# A nanobody against a Bacillus cereus group core-binding domain protein

The target was a core-binding (CB) domain-containing protein from the Bacillus cereus group.

Target sequence, possibly a single domain: MALLRFMIKDYLEDKELSGLAPRTIQSYGDTLNEFSRWLVAEKEIINIEDITPPVIKSYLLYCSKERGNTVVTRNDKLQHLKTFFRYLEDEDIIGIRSNPTHKLKPAKTDKIIKVYSDEQIK

Starting nanobody, numbered sequentially along the chain: QVQLQESGGGLVQAGDSLRLSCTTSGSIFSGLSFGWFRQAPGEEREFGASISSLGLTLYADSVKGRFTISRDNAKNTVYLQMNSLKAEDTAVYYCAAIELYAGRREEWYDYWGQGTQVTVSS

Folding the sequences together gives this model.
């Protein structure tokens, strides 16, 4: 059992120790804190293993529709999530097959929307 | 189960310095991140400064260069050194703590002190 809140803290402290710029760490933290709180409030999810690709797609839809995020901002948040889950994968906290972000793609300013928006809505 | 107690507030003149303290009890201090927030009469509470469990600091633009947040893990105490105080710094100052990574958003903080009044006369 891996609690999401503890893993987010471990990840961000790892980036602090490795010398990543404070503003960049803050940007990651803003996304991960928002995601963590949204998961608890809307999905009652607190454990890493309960985070699935559909759950992440729902979060990104929330960012677009409820928070009014631009495509650029939403894609930045997806990238922050991908980087976090890769850290968990690299630390053997999750397996490669358990990374829920692996097949998620940014919604490009292009036409990708036609295909991925249908999946995001589902 | 974290309890926070602020102290060090008071009445000072513009240009003076003042040091606030926030003492914790109940949980392991070294694992927490902290923030100082303030609320002027009739205003919404606003972010002032934060410090991570590893010492990374972040400041609001309005206090940057004048305020310094620090922590002393041996004394379970967080400090806010306020220099060059202005009348606009008049507010109730709140210490807050979080087990996740500290940030600017007050809704992320789990534990709050009762506040200490700082009044700056001109």
């Amino acid at each position: 059992m891996a609690l999401l809140r503890f893993m987010i803290k471990d990840y961000l402290e790892d980036k602090e120790l490795s010398g990543l710029a404070p503003r960049t760490i803050q940007s990651y933290g803003d996304t991960l804190n928002e995601f963590s709180r949204w998961l608890v409030a809307e999905k009652e999810i607190i454990n890493i293993e309960d985070i699935t690709p559909p759950v992440i797609k729902s979060y990104l839809l929330y960012c677009s529709k409820e928070r009014g995020n631009t495509v650029v901002t939403r894609n930045d948040k997806l990238q922050h999530l991908k980087t976090f889950f890769r850290y968990l994968e690299d630390e053997d906290i999750i397996g490669i097959r358990s990374n829920p972000t692996h097949k998620l793609k940014p919604a490009k300013t292009d036409k990708i929307i036609k295909v991925y928006s249908d999946e995001q809505i589902k | 189960q974290v309890q926070l107690q602020e102290s060090g507030g008071g009445l000072v003149q513009a240009g003076d310095s003042l040091r606030l303290s926030c003492t914790t009890s109940g949980s392991i201090f070294s694992g927490l991140s902290f923030g100082w927030f303030r609320q002027a009469p009739g205003e919404e509470r606003e972010f002032g400064a934060s410090i991570s469990s590893l010492g990374l600091t972040l400041y609001a633009d309005s206090v940057k260069g004048r305020f310094t947040i620090s922590r002393d893990n041996a004394k379970n105490t967080v400090y806010l050194q306020m220099n060059s105080l202005k009348a606009e710094d008049t507010a109730v100052y709140y210490c807050a703590a979080i087990e996740l990574y500290a940030g600017r958003r007050e809704e992320w903080y789990d534990y709050w002190g009762q506040g200490t009044q700082v009044t700056v006369s001109s």

Every structure described here, and every gain or loss in binding, was a computational estimate rather than a measurement.

## CDR2 and target Glu13

The Ser53→Asn substitution in the binder was predicted to reduce affinity for the target. Ser53, in CDR2, had hydrogen-bonded to target Glu13, and the variant could not be placed reliably on the target. Asparagine can also donate hydrogen bonds, so the short reach of the serine hydroxyl may have mattered.

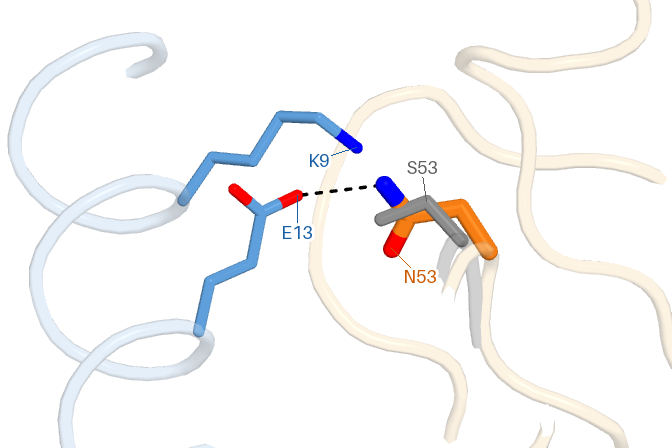
Ser53→Asn beside target Lys9 and Glu13, with the old side chain in gray, the new one in orange and target residues in blue. Throughout, dashed lines are the polar contacts of just the one model drawn; the text counts only contacts that most of the models share.

## CDR3 and the target's charged residues

The variant carrying Ile98→Asp and Arg105→Gln was modelled as binding less tightly than the current lead, still the starting nanobody. Ile98 had only grazed target Arg37, while Arg105 had formed a salt bridge with target Glu34, despite lying near the like charge of target Arg67. Glutamine cannot keep that bridge, but with no dependable structure, neither mutation could be singled out.

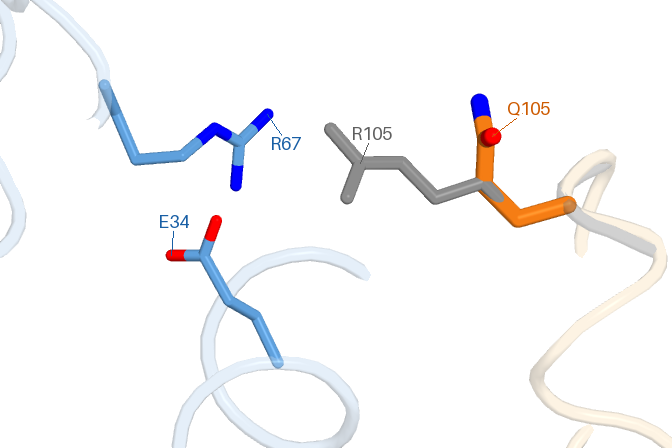
Arg105→Gln, laid onto the earlier design's pose, with target Glu34 and Arg67.

For predicted binding, Glu99→Val with Arg105→Ser was harmful. Glu99 had made marginal contact with target Arg5 and Lys9, and the variant's placement was uncertain. Loss of the bridge to target Glu34 was again a possible cause, as was removing an acid near basic target residues.

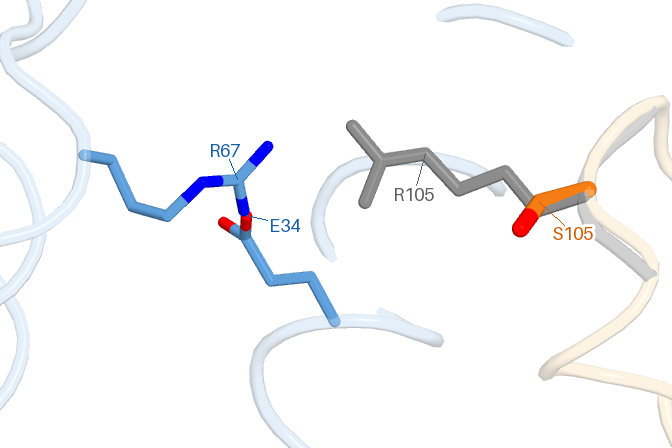
Arg105→Ser, laid onto the earlier design's pose, with target Glu34 and Arg67.

## Around target Glu16

With Gly55→Ala and Tyr101→Ser in place, the binder was predicted to underperform the current lead. Gly55 in CDR2 had merely brushed target Glu16. Tyr101 in CDR3 had rested against target Leu12 and Ile25 and hydrogen-bonded to target Glu16 and, through its backbone, Asn33. No convincing complex emerged, plausibly because serine has neither the ring nor the reach of tyrosine.

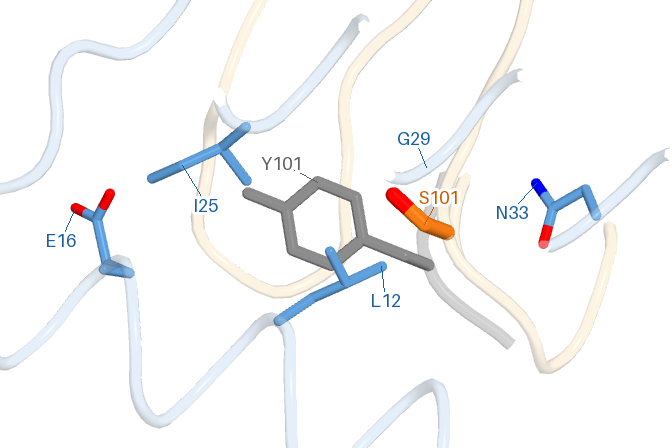
Tyr101→Ser among target Leu12, Glu16, Ile25 and Asn33.

When Leu54→Tyr was applied, binding was expected to weaken. This CDR2 leucine had nestled against target Glu13, Glu16 and Leu17. The variant had no well-defined position on the target, suggesting that a larger, more rigid ring fitted that surface poorly.

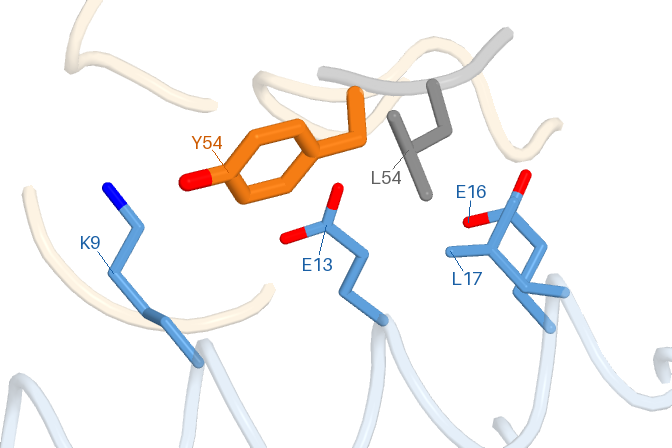
Leu54→Tyr beside target Glu13, Glu16 and Leu17.

The Gly55→Phe and Ala102→Phe substitutions together reduced computed affinity. Gly55 had lain just within reach of target Glu16, and Ala102 in CDR3 just within reach of target Gln26. The rings may have crowded the interface or distorted the loops, although the modelled complex was too uncertain to tell.

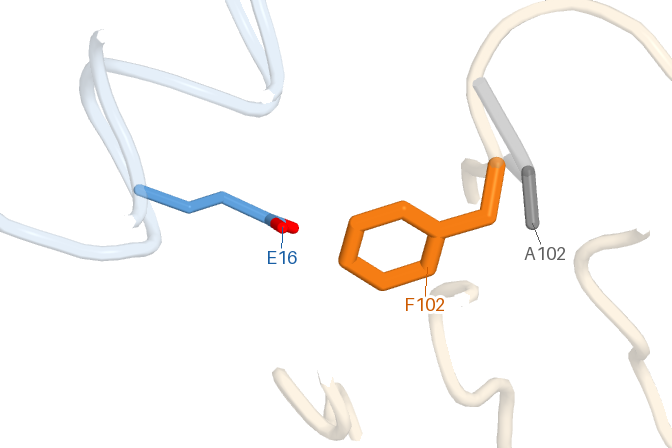
Ala102→Phe shown with target Glu16.

## The loops facing target Pro22 and Arg37

The variant carrying Leu56→Met and Trp108→Asp was predicted to bind far more tightly than the current lead, and replaced it. In CDR2, Met56 kept leucine's backbone hydrogen bond to target Glu16 and its packing against target Glu16 and Pro22, and also reached Ile25. In CDR3, Trp108 had lain against target Asn33 and Arg37, with a backbone hydrogen bond to the latter. Asp108 instead formed a salt bridge with that arginine, though near the like charge of target Asp30.

The binder also shifted. Its Arg104 gained packing against target Gln26 and a salt bridge to target Asp30, while its Arg105 approached target Arg37. Binder Gly31 lost a backbone hydrogen bond to target Lys9, and binder Asp110 lost its bridge to target Arg37. The new charge pairing may have driven the gain, but both mutations arrived together.

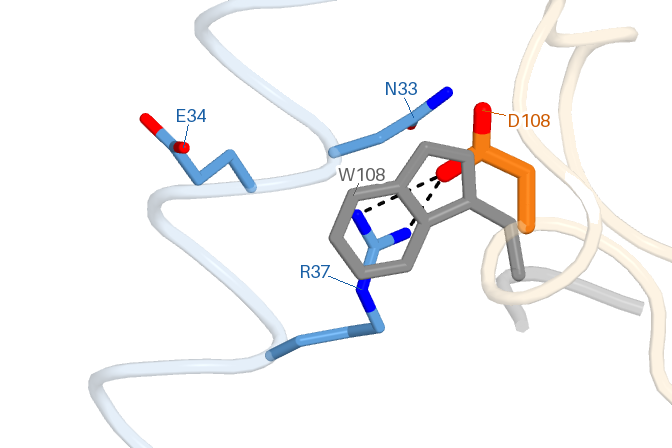
Trp108→Asp beside target Asn33, Glu34 and Arg37.

For modelled binding, Tyr101→Asn with Arg104→Asn was very harmful. Tyr101 had contacted target Leu12, Glu13 and Ile25 and hydrogen-bonded to Glu16. Arg104, though near target Arg23, had supplied the new bridge to target Asp30. No reliable binding mode remained, probably because asparagine offers neither an aromatic surface nor a positive charge.

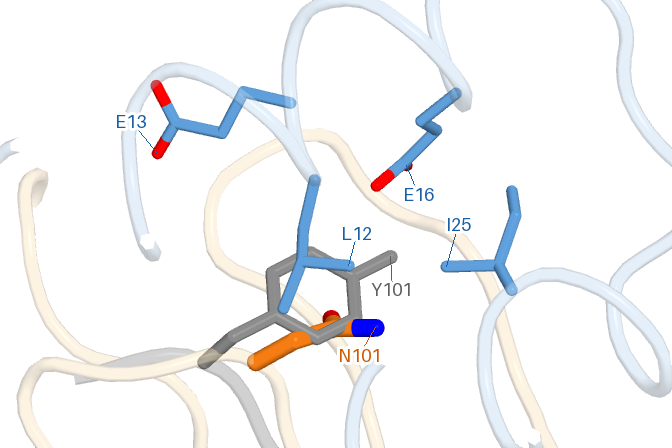
Tyr101→Asn among target Leu12, Glu13, Glu16 and Ile25.

With Ile98→Leu and Asp108→Tyr in place, the binder was predicted to fall far short of the current lead, and its orientation was unresolved. Ile98 had made no consistent target contact, so losing the bridge between binder Asp108 and target Arg37 seemed the likelier cause.

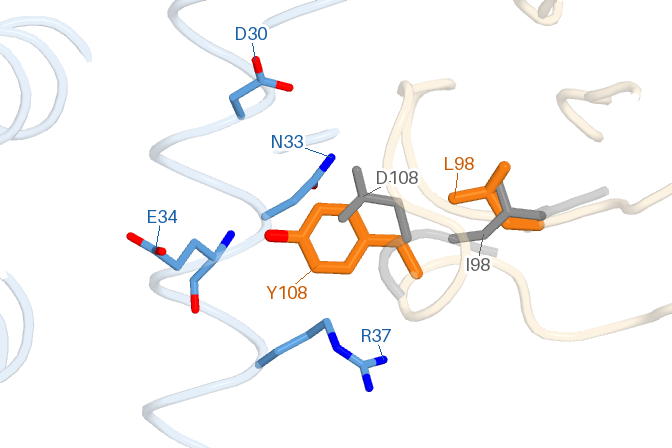
Asp108→Tyr and Ile98→Leu with target Asp30, Asn33, Glu34 and Arg37.

When Ser52→Arg and Arg105→Gln were applied, binding was expected to weaken sharply. Ser52 in CDR2 had hydrogen-bonded to target Glu16. Arg105 by now had no salt bridge and sat near target Arg37 and Arg67, so neutralizing it should have eased repulsion. That cast suspicion on the bulk of Arg52, though there was no trustworthy structure to check.

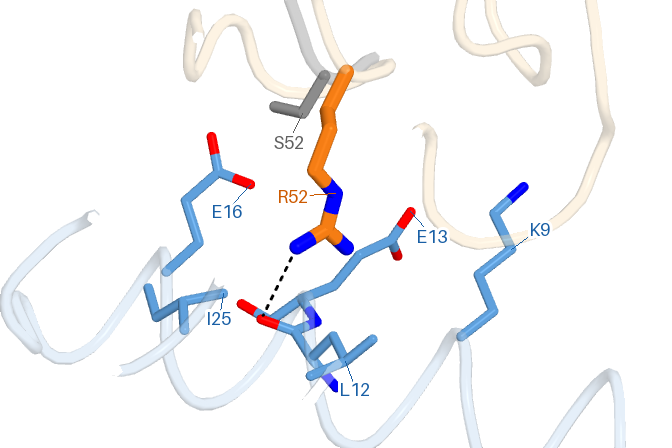
Ser52→Arg among target Lys9, Leu12, Glu13, Glu16 and Ile25.

## Target Gln26 and the surrounding helices

The Gly31→Asp and Leu58→Tyr substitutions enhanced predicted affinity, and both were carried forward. In CDR1, Gly31 had skimmed target Lys9, whereas Asp31 made no lasting contact. In CDR2, Leu58 had touched target Arg23 and Gln26, whereas Tyr58 lay against target Pro22 and Gln26.

Elsewhere, binder Leu100 gained packing against target Phe6 and Lys9, and the hydrogen bond to target Gln26 passed from binder Ala102's backbone to Arg104. Binder Asp108 no longer sat close to target Asp30. Aromatic rings often stack well on proline, which may have helped, but neither mutation was tested alone.

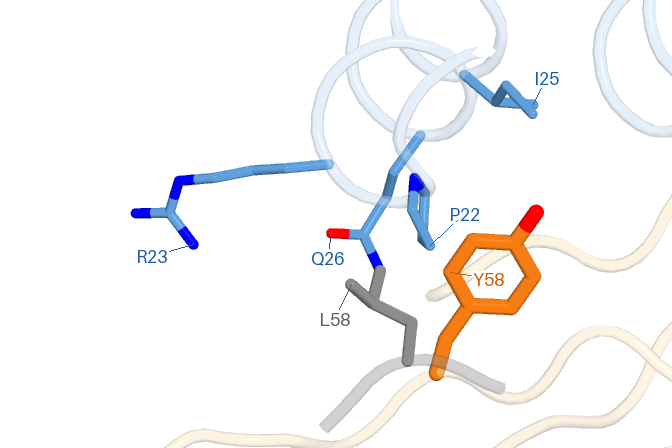
Leu58→Tyr beside target Pro22, Arg23, Ile25 and Gln26.

The variant carrying Ser52→Arg and Leu54→Tyr was computed to bind far less tightly than the current lead, with no clear placement. It gave up the serine's hydrogen bond to target Glu16 and the leucine's fit against target Glu13, Glu16 and Leu17. Although arginine can pair with acids, this patch seemed to have little room for larger side chains.

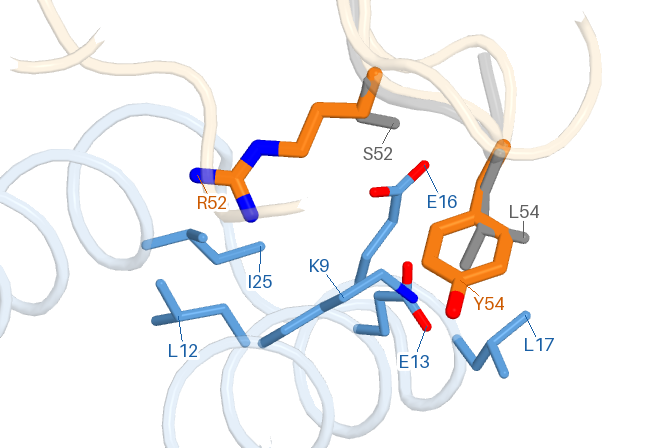
Leu54→Tyr and Ser52→Arg, laid onto the earlier design's pose, with target Glu13, Glu16 and Leu17.

For predicted binding, Tyr101→Val with Asp108→Gln was severely damaging. Valine could not reproduce the tyrosine's hydrogen bond to target Glu16 and offered less surface to target Leu12, Glu13 and Ile25. Glutamine lacked the charge to bridge to target Arg37. Either loss might explain why no credible complex was found.

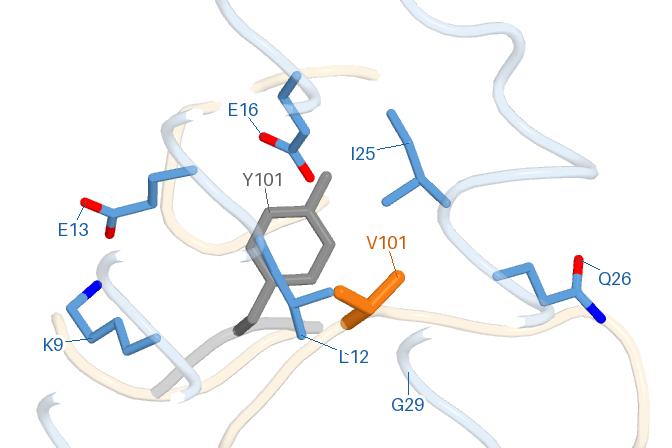
Tyr101→Val among target Leu12, Glu13, Glu16 and Ile25.

With Tyr58→Trp and Asp108→Tyr in place, the binder was predicted to trail the current lead by a wide margin. Trp58 kept the packing against target Pro22 and Gln26 and added a hydrogen bond to the proline's backbone. Tyr108 touched target Asn33 and Arg37, but the salt bridge was gone, and binder Leu100 lost contact with target Lys9. Packing at position 108 appeared a poor substitute for charge, though Trp58 may have contributed.

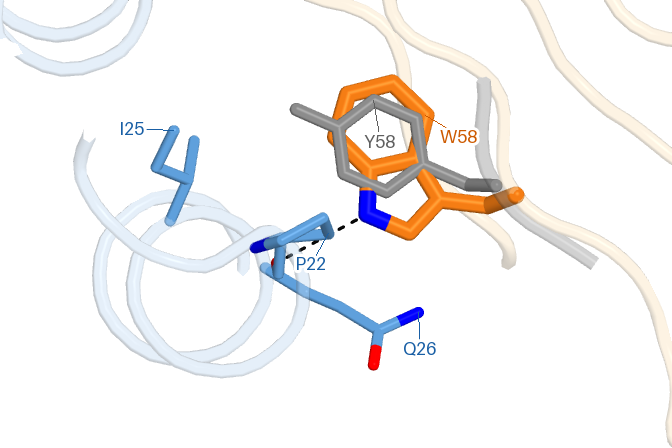
Tyr58→Trp beside target Pro22, Ile25 and Gln26.

When Met56→Leu was applied, binding was expected to strengthen, and this reversion became the current lead. Both residues made a backbone hydrogen bond to target Glu16 and rested against target Glu16 and Pro22, so local contacts did not explain the gain.

Elsewhere, binder Tyr58 reached target Arg23, and the hydrogen bond to target Gln26 returned from binder Arg104 to Ala102. Binder Asp108 left target Asn33 and again neared target Asp30. The result suggested that the earlier gain had come from Trp108→Asp rather than the accompanying methionine.

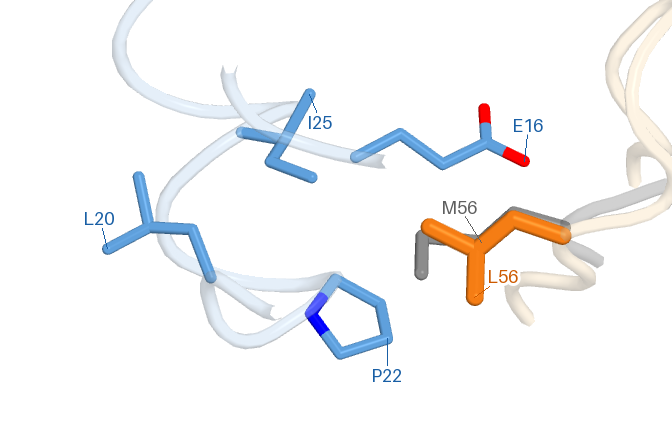
Met56→Leu beside target Glu16, Leu20, Pro22 and Ile25.

## CDR3 near target Lys9

The Ile98→Glu and Glu99→Thr substitutions greatly reduced predicted affinity and left the complex poorly defined. Ile98 had no persistent target contact, and Glu99 had only grazed target Lys9, so contacts offered little explanation. These residues may have helped shape CDR3.

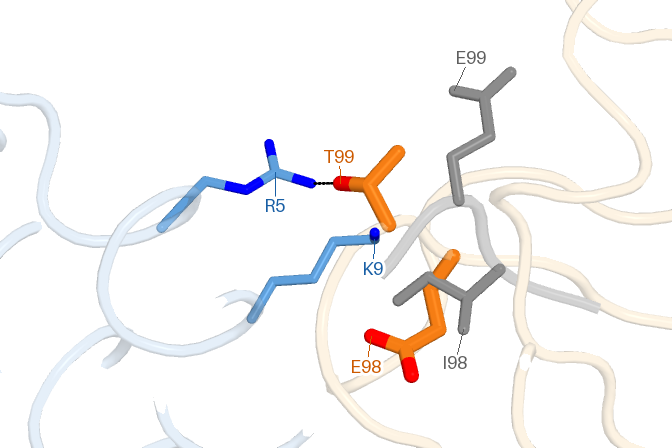
Glu99→Thr and Ile98→Glu with target Arg5 and Lys9.

## The interface as a whole

The best design carried Gly31→Asp, Leu58→Tyr and Trp108→Asp. It was predicted to bind far better than the starting nanobody, with a confidently modelled interface.

Final sequence: QVQLQESGGGLVQAGDSLRLSCTTSGSIFSDLSFGWFRQAPGEEREFGASISSLGLTYYADSVKGRFTISRDNAKNTVYLQMNSLKAEDTAVYYCAAIELYAGRREEDYDYWGQGTQVTVSS

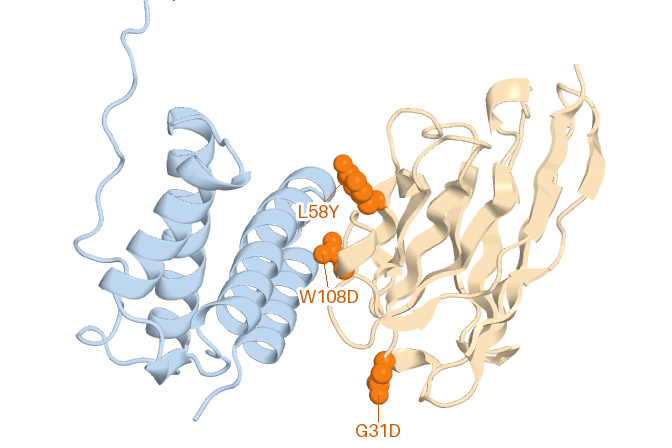
The final complex, with the target in pale blue, the binder in pale orange and side chains that differ from the start as orange spheres.

In the binder's CDR2, the predictions favored small hydrogen-bond donors, Ser52 and Ser53, facing target Glu16 and Glu13. They preferred leucines at 54 and 56 against target Glu16, Leu17 and Pro22. Tyr58 covered target Pro22, Arg23 and Gln26, although its benefit was never separated from that of Asp31.

In CDR3, they favored hydrophobic Leu100 against target Arg5, Phe6 and Lys9, and Tyr101 with its ring on target Leu12 and Ile25 and a hydrogen bond to target Glu16. Complementary charges completed the interface, with binder Arg104 opposite target Asp30 and binder Asp108 opposite target Arg37.

The predictions disfavored larger side chains at binder positions 52 to 55 and 102, replacing Tyr101, neutralizing Asp108, and the changes tried at 98, 99, 104 and 105. Except at 53 and 54, those warnings rested on paired mutations.